Mutating an antibody Fv against a Hyphomonadaceae histidine kinase

The target is a histidine kinase sequence from a Hyphomonadaceae bacterium, possibly a single domain of the protein: MRVIDVLQGKQASLITIFADRPLAEAIALMSAHQVGSVVATDLAGKPIGIITEPDIVSVVAAGGAASLSQRLCAAMRAPAPTCDPDDSVAHALALMTRSRVRYLLAARDGRTFGLVSIGDLVKARLESAELESRVLRDMARGAVLARA

The starting Fv is: VH: QVQLQQSDAELVKPGASVKISCKASGYTSGRNRIHWAKQKPEQGLEWIGYIDLDKGETKYNEKFKGKATLTADKSSSTAYMQLNSLTSEDSAVYFCKRPRVKHWGQGTTLTVSS VL: DIQMTQSPASLSVSVGETVTITCRASENIDFAIAWYQQKQGKSPQLLVYAARILEDGVPSRFSGSGSGTQYSLKINSLQSEDFGSYYCQHFKNGTETFGGGTRLEIK

Predicted complex (target, then binder):
Amino acid sequence: MRVIDVLQGKQASLITIFADRPLAEAIALMSAHQVGSVVATDLAGKPIGIITEPDIVSVVAAGGAASLSQRLCAAMRAPAPTCDPDDSVAHALALMTRSRVRYLLAARDGRTFGLVSIGDLVKARLESAELESRVLRDMARGAVLARA
Amino acid sequence: QVQLQQSDAELVKPGASVKISCKASGYTSGRNRIHWAKQKPEQGLEWIGYIDLDKGETKYNEKFKGKATLTADKSSSTAYMQLNSLTSEDSAVYFCKRPRVKHWGQGTTLTVSS
Amino acid sequence: DIQMTQSPASLSVSVGETVTITCRASENIDFAIAWYQQKQGKSPQLLVYAARILEDGVPSRFSGSGSGTQYSLKINSLQSEDFGSYYCQHFKNGTETFGGGTRLEIK
């Protein structure tokens, strides 16, 4: 299973915000979409970073509620952590673990394919494992019936 | 595209209960909450509460505690709202919605009449 | 509880005019506001969320603005299909409150 397969199953639009906007606006955007992260862009709409709920928590913990007027570019993870859309789910999970990130922007040759979370990839891997288990059980059942 | 399909209009007698459904279809990412709102003729919208379809967690507008009970069937992605001890004040159109959804459910008209 | 005060309650205007509808929140809602259009007999439809973000497919003559406690929806060059009712709604802290609504009628 590849990252692009997970993205196709999500069918979610990339949620973006210009990096010069206030953090409070990113929070409102996360709440409106019920997501834990958004992609920060430059004026041309090019992804340049990712801001997550933990990032916001860290900012507020350090500077209080007044810090929410800061621009995203001051608090975002930049450059955006990326993977190739043809990477395996296992490879992407390993990359997330090694890099200590919970989100990856799937991109290739300057094109953005979407955003995947660690939860998206874990869910996809669990579903794949359950399907494989059913297939193996069916094959074993078929082998038993063939001996009879 | 997420779609919200509500159950058909109901005509009921005072004192009865009714259960309105809202079936969600299509893919969702993030939290899976269904909100409910009430609209009486020529009046504004009132928020009733929400239910999280995955966790079953609910939150109510205080005005509707005891009147409305929100439940969900996770396997069918369906939210339910039960309205108890119906009176004419409960006659309204009831909508389900998600925060990100461009369109709400189509509405369920409840008429409480003798 | 956060209260939403929407104004005006009704407005009679001609096609081509520019309309501004305002909402004041009883406390800072930090851009956590949405705007809906409702045609008679239909469910509300999302126009703008997070104060200024247009929902896909919404004409660019609609725009949202504001911060803190004061927010506005603006309709430039009003079209005949724009009449109906408009509502603001906050979504701060996972709860929702609607403004009282604005009925937009053709003069």

The site centres on a target helix that presents Ala24, Glu25, Ala28, Leu29, Ser31, Ala32 and His33, a largely small and nonpolar face with a few polar groups. Arg21 and Pro22 lie in the loop before it, Gln34 and Val35 in the loop after it, and Gly9 and Lys10 in another helix. VL lies along the central helix, while VH meets its far end and reaches Lys10.

Binder residues are labelled VH or VL and numbered sequentially along each chain; unlabelled residues belong to the target. Nothing here is measured: the structures are predictions, and each outcome comes from comparing predicted interfaces. Each candidate is judged against the parent sequence, meaning the best design up to that point.

1. VH R100N shortens a CDR-H3 arginine that rests against Ala32 and His33. The candidate is a better predicted binder and becomes the parent sequence. VH Asn100 stays against His33 and VH Val101 takes up Ala32, although VH Arg31 loses its backbone hydrogen bond and packing with Gln34. A short, neutral amide probably fits the end of the helix more easily than a long, charged side chain.

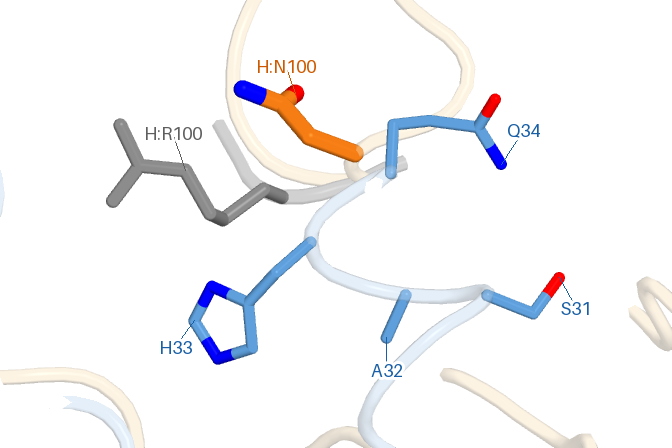
VH R100N beside target Ser31, Ala32, His33 and Gln34, with the old side chain gray, the new one orange and the target's residues blue. Throughout, dashed lines are the polar contacts of just the one model drawn; the text goes by what most predictions agree on, which may be fewer bonds.

2. VH P99N replaces a CDR-H3 proline touching Gln34, and VL F31Y adds a hydroxyl to the CDR-L1 ring lying on Pro22, Ala24 and Glu25. Predicted binding is about the same, so the parent sequence stays. VL Tyr31 covers the same patch, while VH Asn99 only grazes Ala32, His33 and Gln34. VH Arg31 recovers its hold on Gln34, and VH Asn100 trades His33 for a hydrogen bond to the Ser31 backbone. Keeping the ring seems to preserve the packing, though opposing effects could cancel.

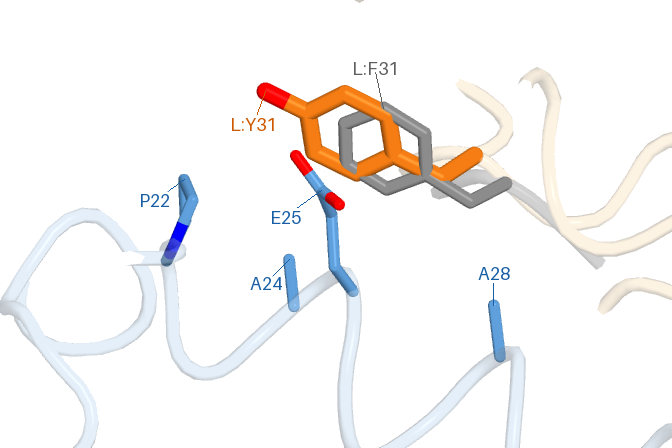
VL F31Y with target Pro22, Ala24, Glu25 and Ala28.

3. VH Y27H changes a CDR-H1 tyrosine that, in the parent sequence, lies against Gly9, Lys10 and Lys123 and hydrogen bonds to Asp120. VL A32R enlarges a CDR-L1 alanine that just reaches Ala28. The pair gives a far poorer predicted binder and is dropped. VH His27 retains only a glancing contact with Lys123, and VL Arg32 presses on Ala28. Either the lost tyrosine contacts or a bulky charge on the nonpolar helix face could be responsible.

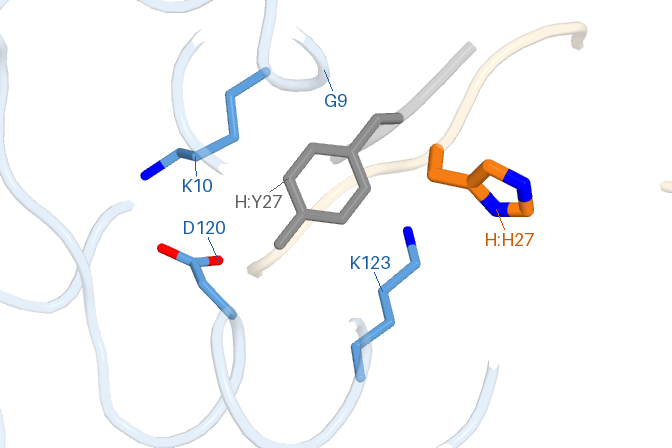
VH Y27H with target Gly9, Lys10, Asp120 and Lys123.

4. VH R31S shortens a CDR-H1 arginine in light contact with Gln34, while VH N100Q lengthens the amide resting on His33. This is a much poorer predicted binder, and neither mutation is kept. VH Ser31 packs and hydrogen bonds with Gln34, VH Gln100 moves to Ala32, and VL Arg52 settles against Arg21. These plausible contacts do not explain the drop, though the extra methylene may misplace the amide.

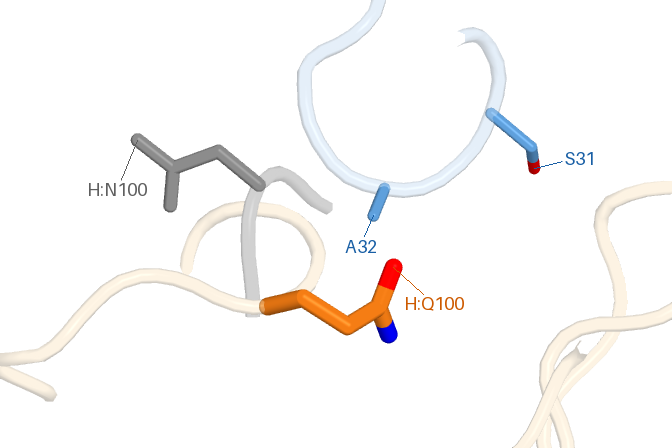
VH N100Q with target Ser31 and Ala32, the old binder superposed on the new pose.

5. VH N100L exchanges the asparagine against His33 for a nonpolar residue of similar size. The result is a far poorer predicted binder and is set aside. No reliable pose emerges, so new contacts cannot be read. Since this mutation stands alone, it suggests that the position needs the polarity or flat shape of asparagine as well as its modest size.

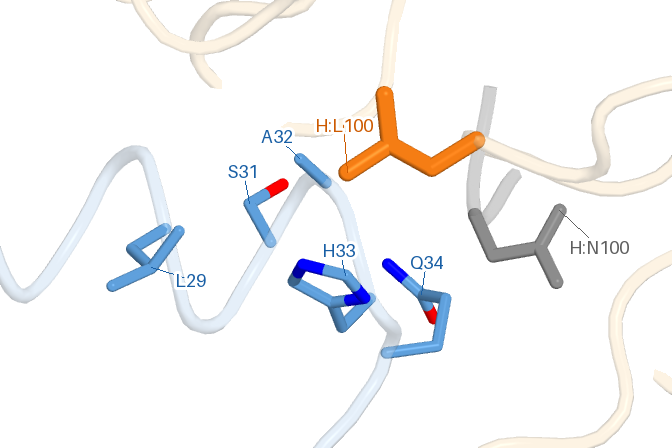
VH N100L superposed on the earlier design's pose, with target Leu29, Ser31, Ala32, His33 and Gln34.

6. VH N100M puts a longer, flexible, nonpolar side chain at the same contact with His33. It makes a poorer predicted binder, leaving the parent sequence unchanged. VH Met100 lies on Ala32, which VH Val101 no longer reaches. Hydrogen bonds from the VH Gln1 backbone to Gln11 and from VH Tyr27 to Asp120 also disappear. Methionine may take its neighbour's place and shift VH, with its flexibility perhaps making it less disruptive than leucine.

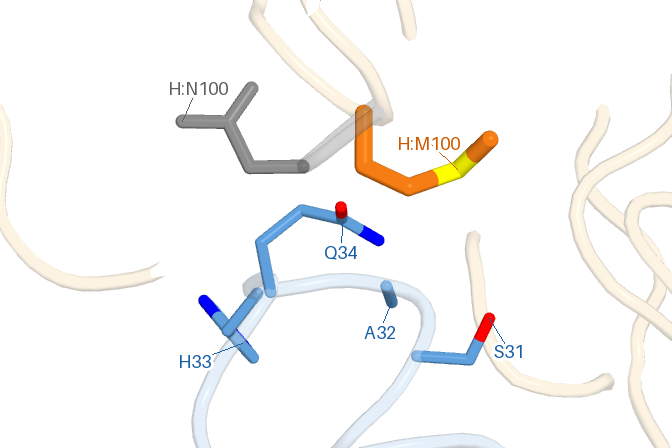
VH N100M with target Ser31, Ala32, His33 and Gln34.

7. VH G30T adds a branched side chain at a CDR-H1 glycine that skims Gln34. VL F31E replaces the ring on Pro22, Ala24 and Glu25 with an acid. Predicted binding is far poorer, and both are discarded. The complex cannot be modelled with confidence. A carboxylate would give up the ring's packing and face the like charge of Glu25, but the threonine could also strain its loop.

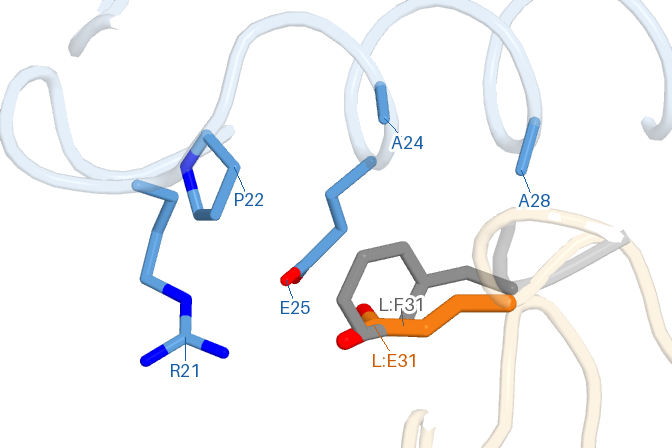
VL F31E superposed on the earlier design's pose, with target Arg21, Pro22, Ala24, Glu25 and Ala28.

8. VH Y27L removes the tyrosine contacting Gly9, Lys10, Asp120 and Lys123. VL R52S removes a CDR-L2 arginine that forms a salt bridge with Glu25 while sitting near the like charge of Arg21. The candidate is a much poorer predicted binder and goes no further. Its placement on the target is uncertain. Any relief from repulsion by Arg21 apparently fails to offset losing the ring, the salt bridge or both.

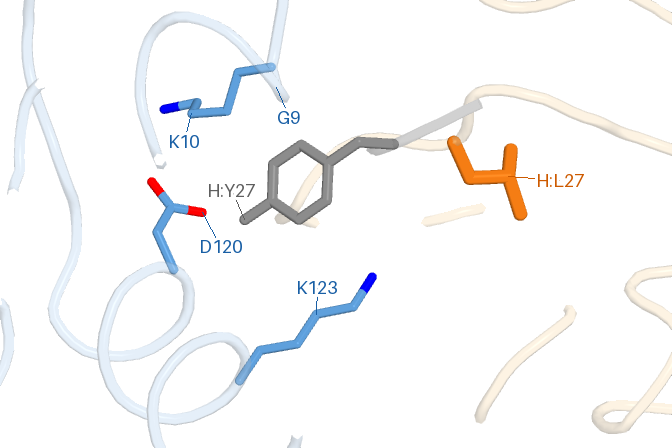
VH Y27L superposed on the earlier design's pose, with target Gly9, Lys10, Asp120 and Lys123.

9. VL F31L and VL R52V put aliphatic residues in place of the ring over Pro22, Ala24 and Glu25 and the arginine paired with Glu25. Together they yield a far poorer predicted binder, so the parent sequence stands. No dependable pose is found. Both original residues meet Glu25, and changing them at once may loosen the hold on the start of the helix; their separate costs are unknown.

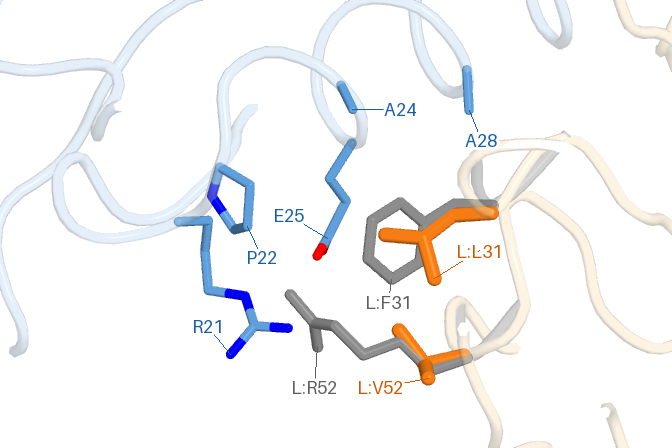
VL F31L and VL R52V superposed on the earlier design's pose, with target Arg21, Pro22, Ala24, Glu25 and Ala28.

10. VH S29R extends a CDR-H1 serine that brushes Lys10, Gln34, Val35 and Asp120. VL I53Y replaces a CDR-L2 isoleucine that touches Leu29 in the starting design but has no consistent contact in the parent sequence. This is a better predicted binder, and both mutations carry forward. VL Tyr53 lies over Glu25 and Leu29 and hydrogen bonds to Glu25. VH Arg29 reaches Val35, despite coming close to the positive Lys10. Meanwhile VH Tyr27 lets go of Asp120 and Lys123, and VH Gln1 loses its bond to Gln11. Tyrosine looks well matched to an acid beside a leucine, but the gain cannot be assigned to either mutation alone.

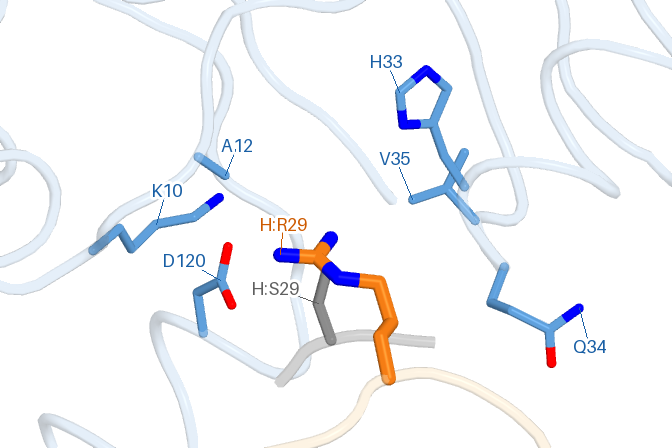
VH S29R with target Lys10, Ala12, His33, Gln34, Val35 and Asp120.

11. VL A50W places a large ring system where a CDR-L2 alanine sits against Ala28 and Leu29. A far poorer predicted binder results, and the alanine stays. There is no trustworthy pose to inspect. Alanine already reaches the helix, so tryptophan probably has no room and holds the surfaces apart.

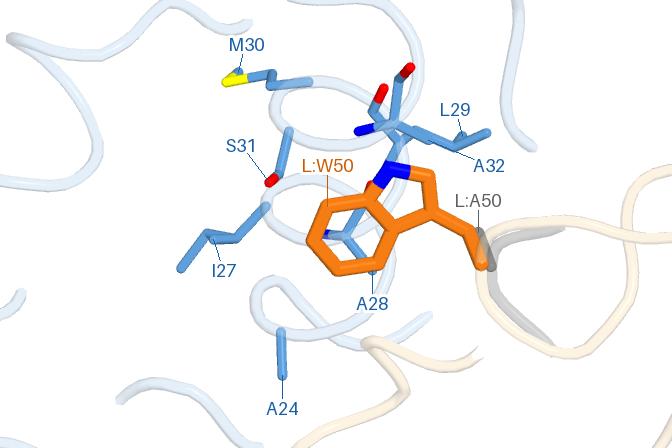
VL A50W superposed on the earlier design's pose, with target Ala24, Ile27, Ala28, Leu29, Met30, Ser31 and Ala32.

12. VH P99G removes the proline ring that touches Gln34. The candidate is a better predicted binder and takes over as the parent sequence. VH Gly99 hardly meets Gln34, while VH Arg29 now packs against Lys10. The local contacts do not account for the gain. Freeing the backbone may let CDR-H3 settle more comfortably at the end of the helix.

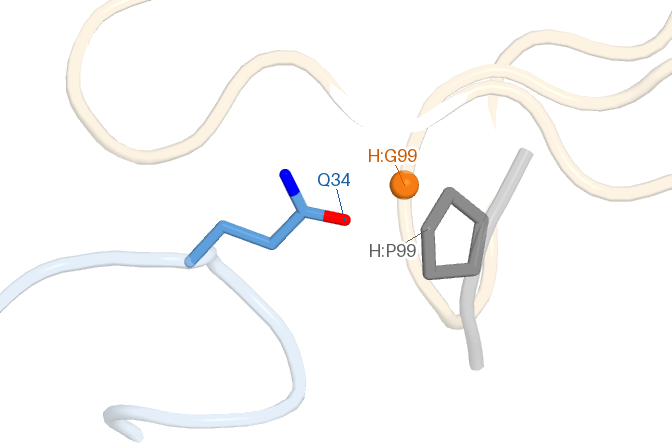
VH P99G with target Gln34.

13. VH G99Q adds a side chain to the glycine near Gln34. VH N100Y replaces the asparagine, which in the current parent sequence hydrogen bonds to both the backbone and side chain of Ser31. The combination is a poorer predicted binder and is not kept. VH Gln99 only grazes Ala32 and Gln34, and VH Tyr100 lies against His33 and Gln34 without the Ser31 bonds. Ring packing seems a poor substitute for those bonds, although losing glycine's flexibility may contribute.

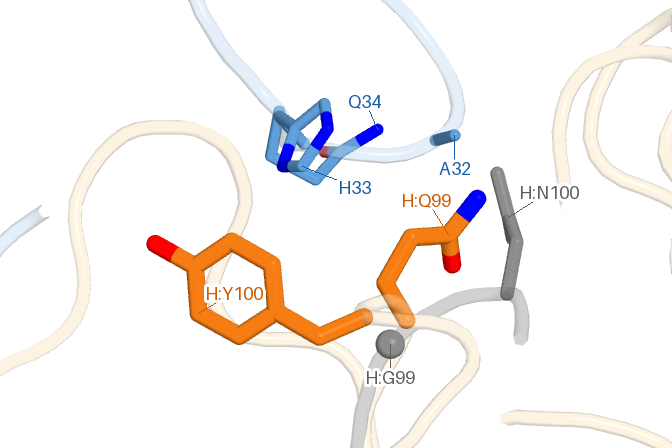
VH N100Y and VH G99Q with target Ala32, His33 and Gln34, the old binder superposed on the new pose.

14. VL F91L trims the CDR-L3 ring that covers Ala28, Ser31 and Ala32. It is a poorer predicted binder, so the phenylalanine remains. VL Leu91 just touches Ser31. VH Asn100 loses its Ser31 hydrogen bonds and returns to His33, and the framework residue VL Tyr49 loses its hydrogen bond to His33. The ring appears both to cover a shallow surface and to keep the neighbouring polar contacts aligned.

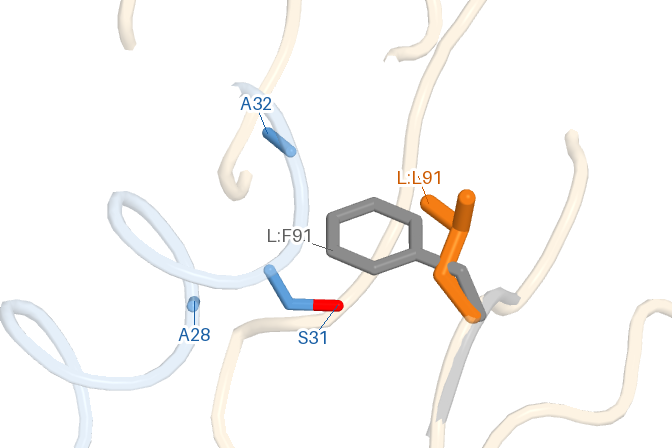
VL F91L with target Ala28, Ser31 and Ala32.

The best design is candidate 12, which carries VH S29R, VH P99G, VH R100N and VL I53Y. It is a far better predicted binder than the starting Fv, though its modelled interface is only moderately confident.

Its sequence is: VH: QVQLQQSDAELVKPGASVKISCKASGYTRGRNRIHWAKQKPEQGLEWIGYIDLDKGETKYNEKFKGKATLTADKSSSTAYMQLNSLTSEDSAVYFCKRGNVKHWGQGTTLTVSS VL: DIQMTQSPASLSVSVGETVTITCRASENIDFAIAWYQQKQGKSPQLLVYAARYLEDGVPSRFSGSGSGTQYSLKINSLQSEDFGSYYCQHFKNGTETFGGGTRLEIK

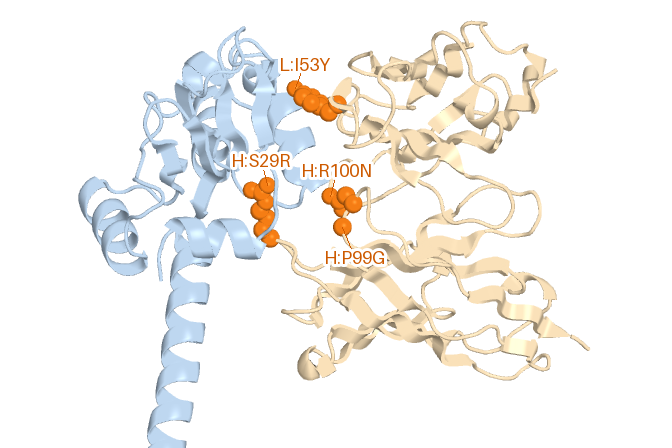
The whole final complex, with the target pale blue, the binder pale orange and side chains that differ from the start as orange spheres.

The predictions favor aromatic cover along the target's central helix: VL Phe31 over Pro22, Ala24 and Glu25, VL Phe91 over Ala28, Ser31 and Ala32, and VL Tyr49 over Leu29, Ala32 and His33. Of these, only VL Phe91 is tested alone. VL position 50 appears to need a small residue, and Glu25 is met by the charge of VL Arg52 and the hydroxyl of VL Tyr53.

At the far end of the helix, the predictions favor a short polar amide at VH position 100, able to hydrogen bond to Ser31, with glycine before it. VH Tyr27 and VH Arg29 cover Lys10 and Val35, though the evidence for both comes from paired mutations. They disfavor bulk at VL position 50, a smaller aliphatic residue at VL position 91, and long or nonpolar side chains at VH position 100. Giving up the rings at VH position 27 or VL position 31, or the VL Arg52 salt bridge, also looks risky, since every candidate that does so is a far poorer predicted binder.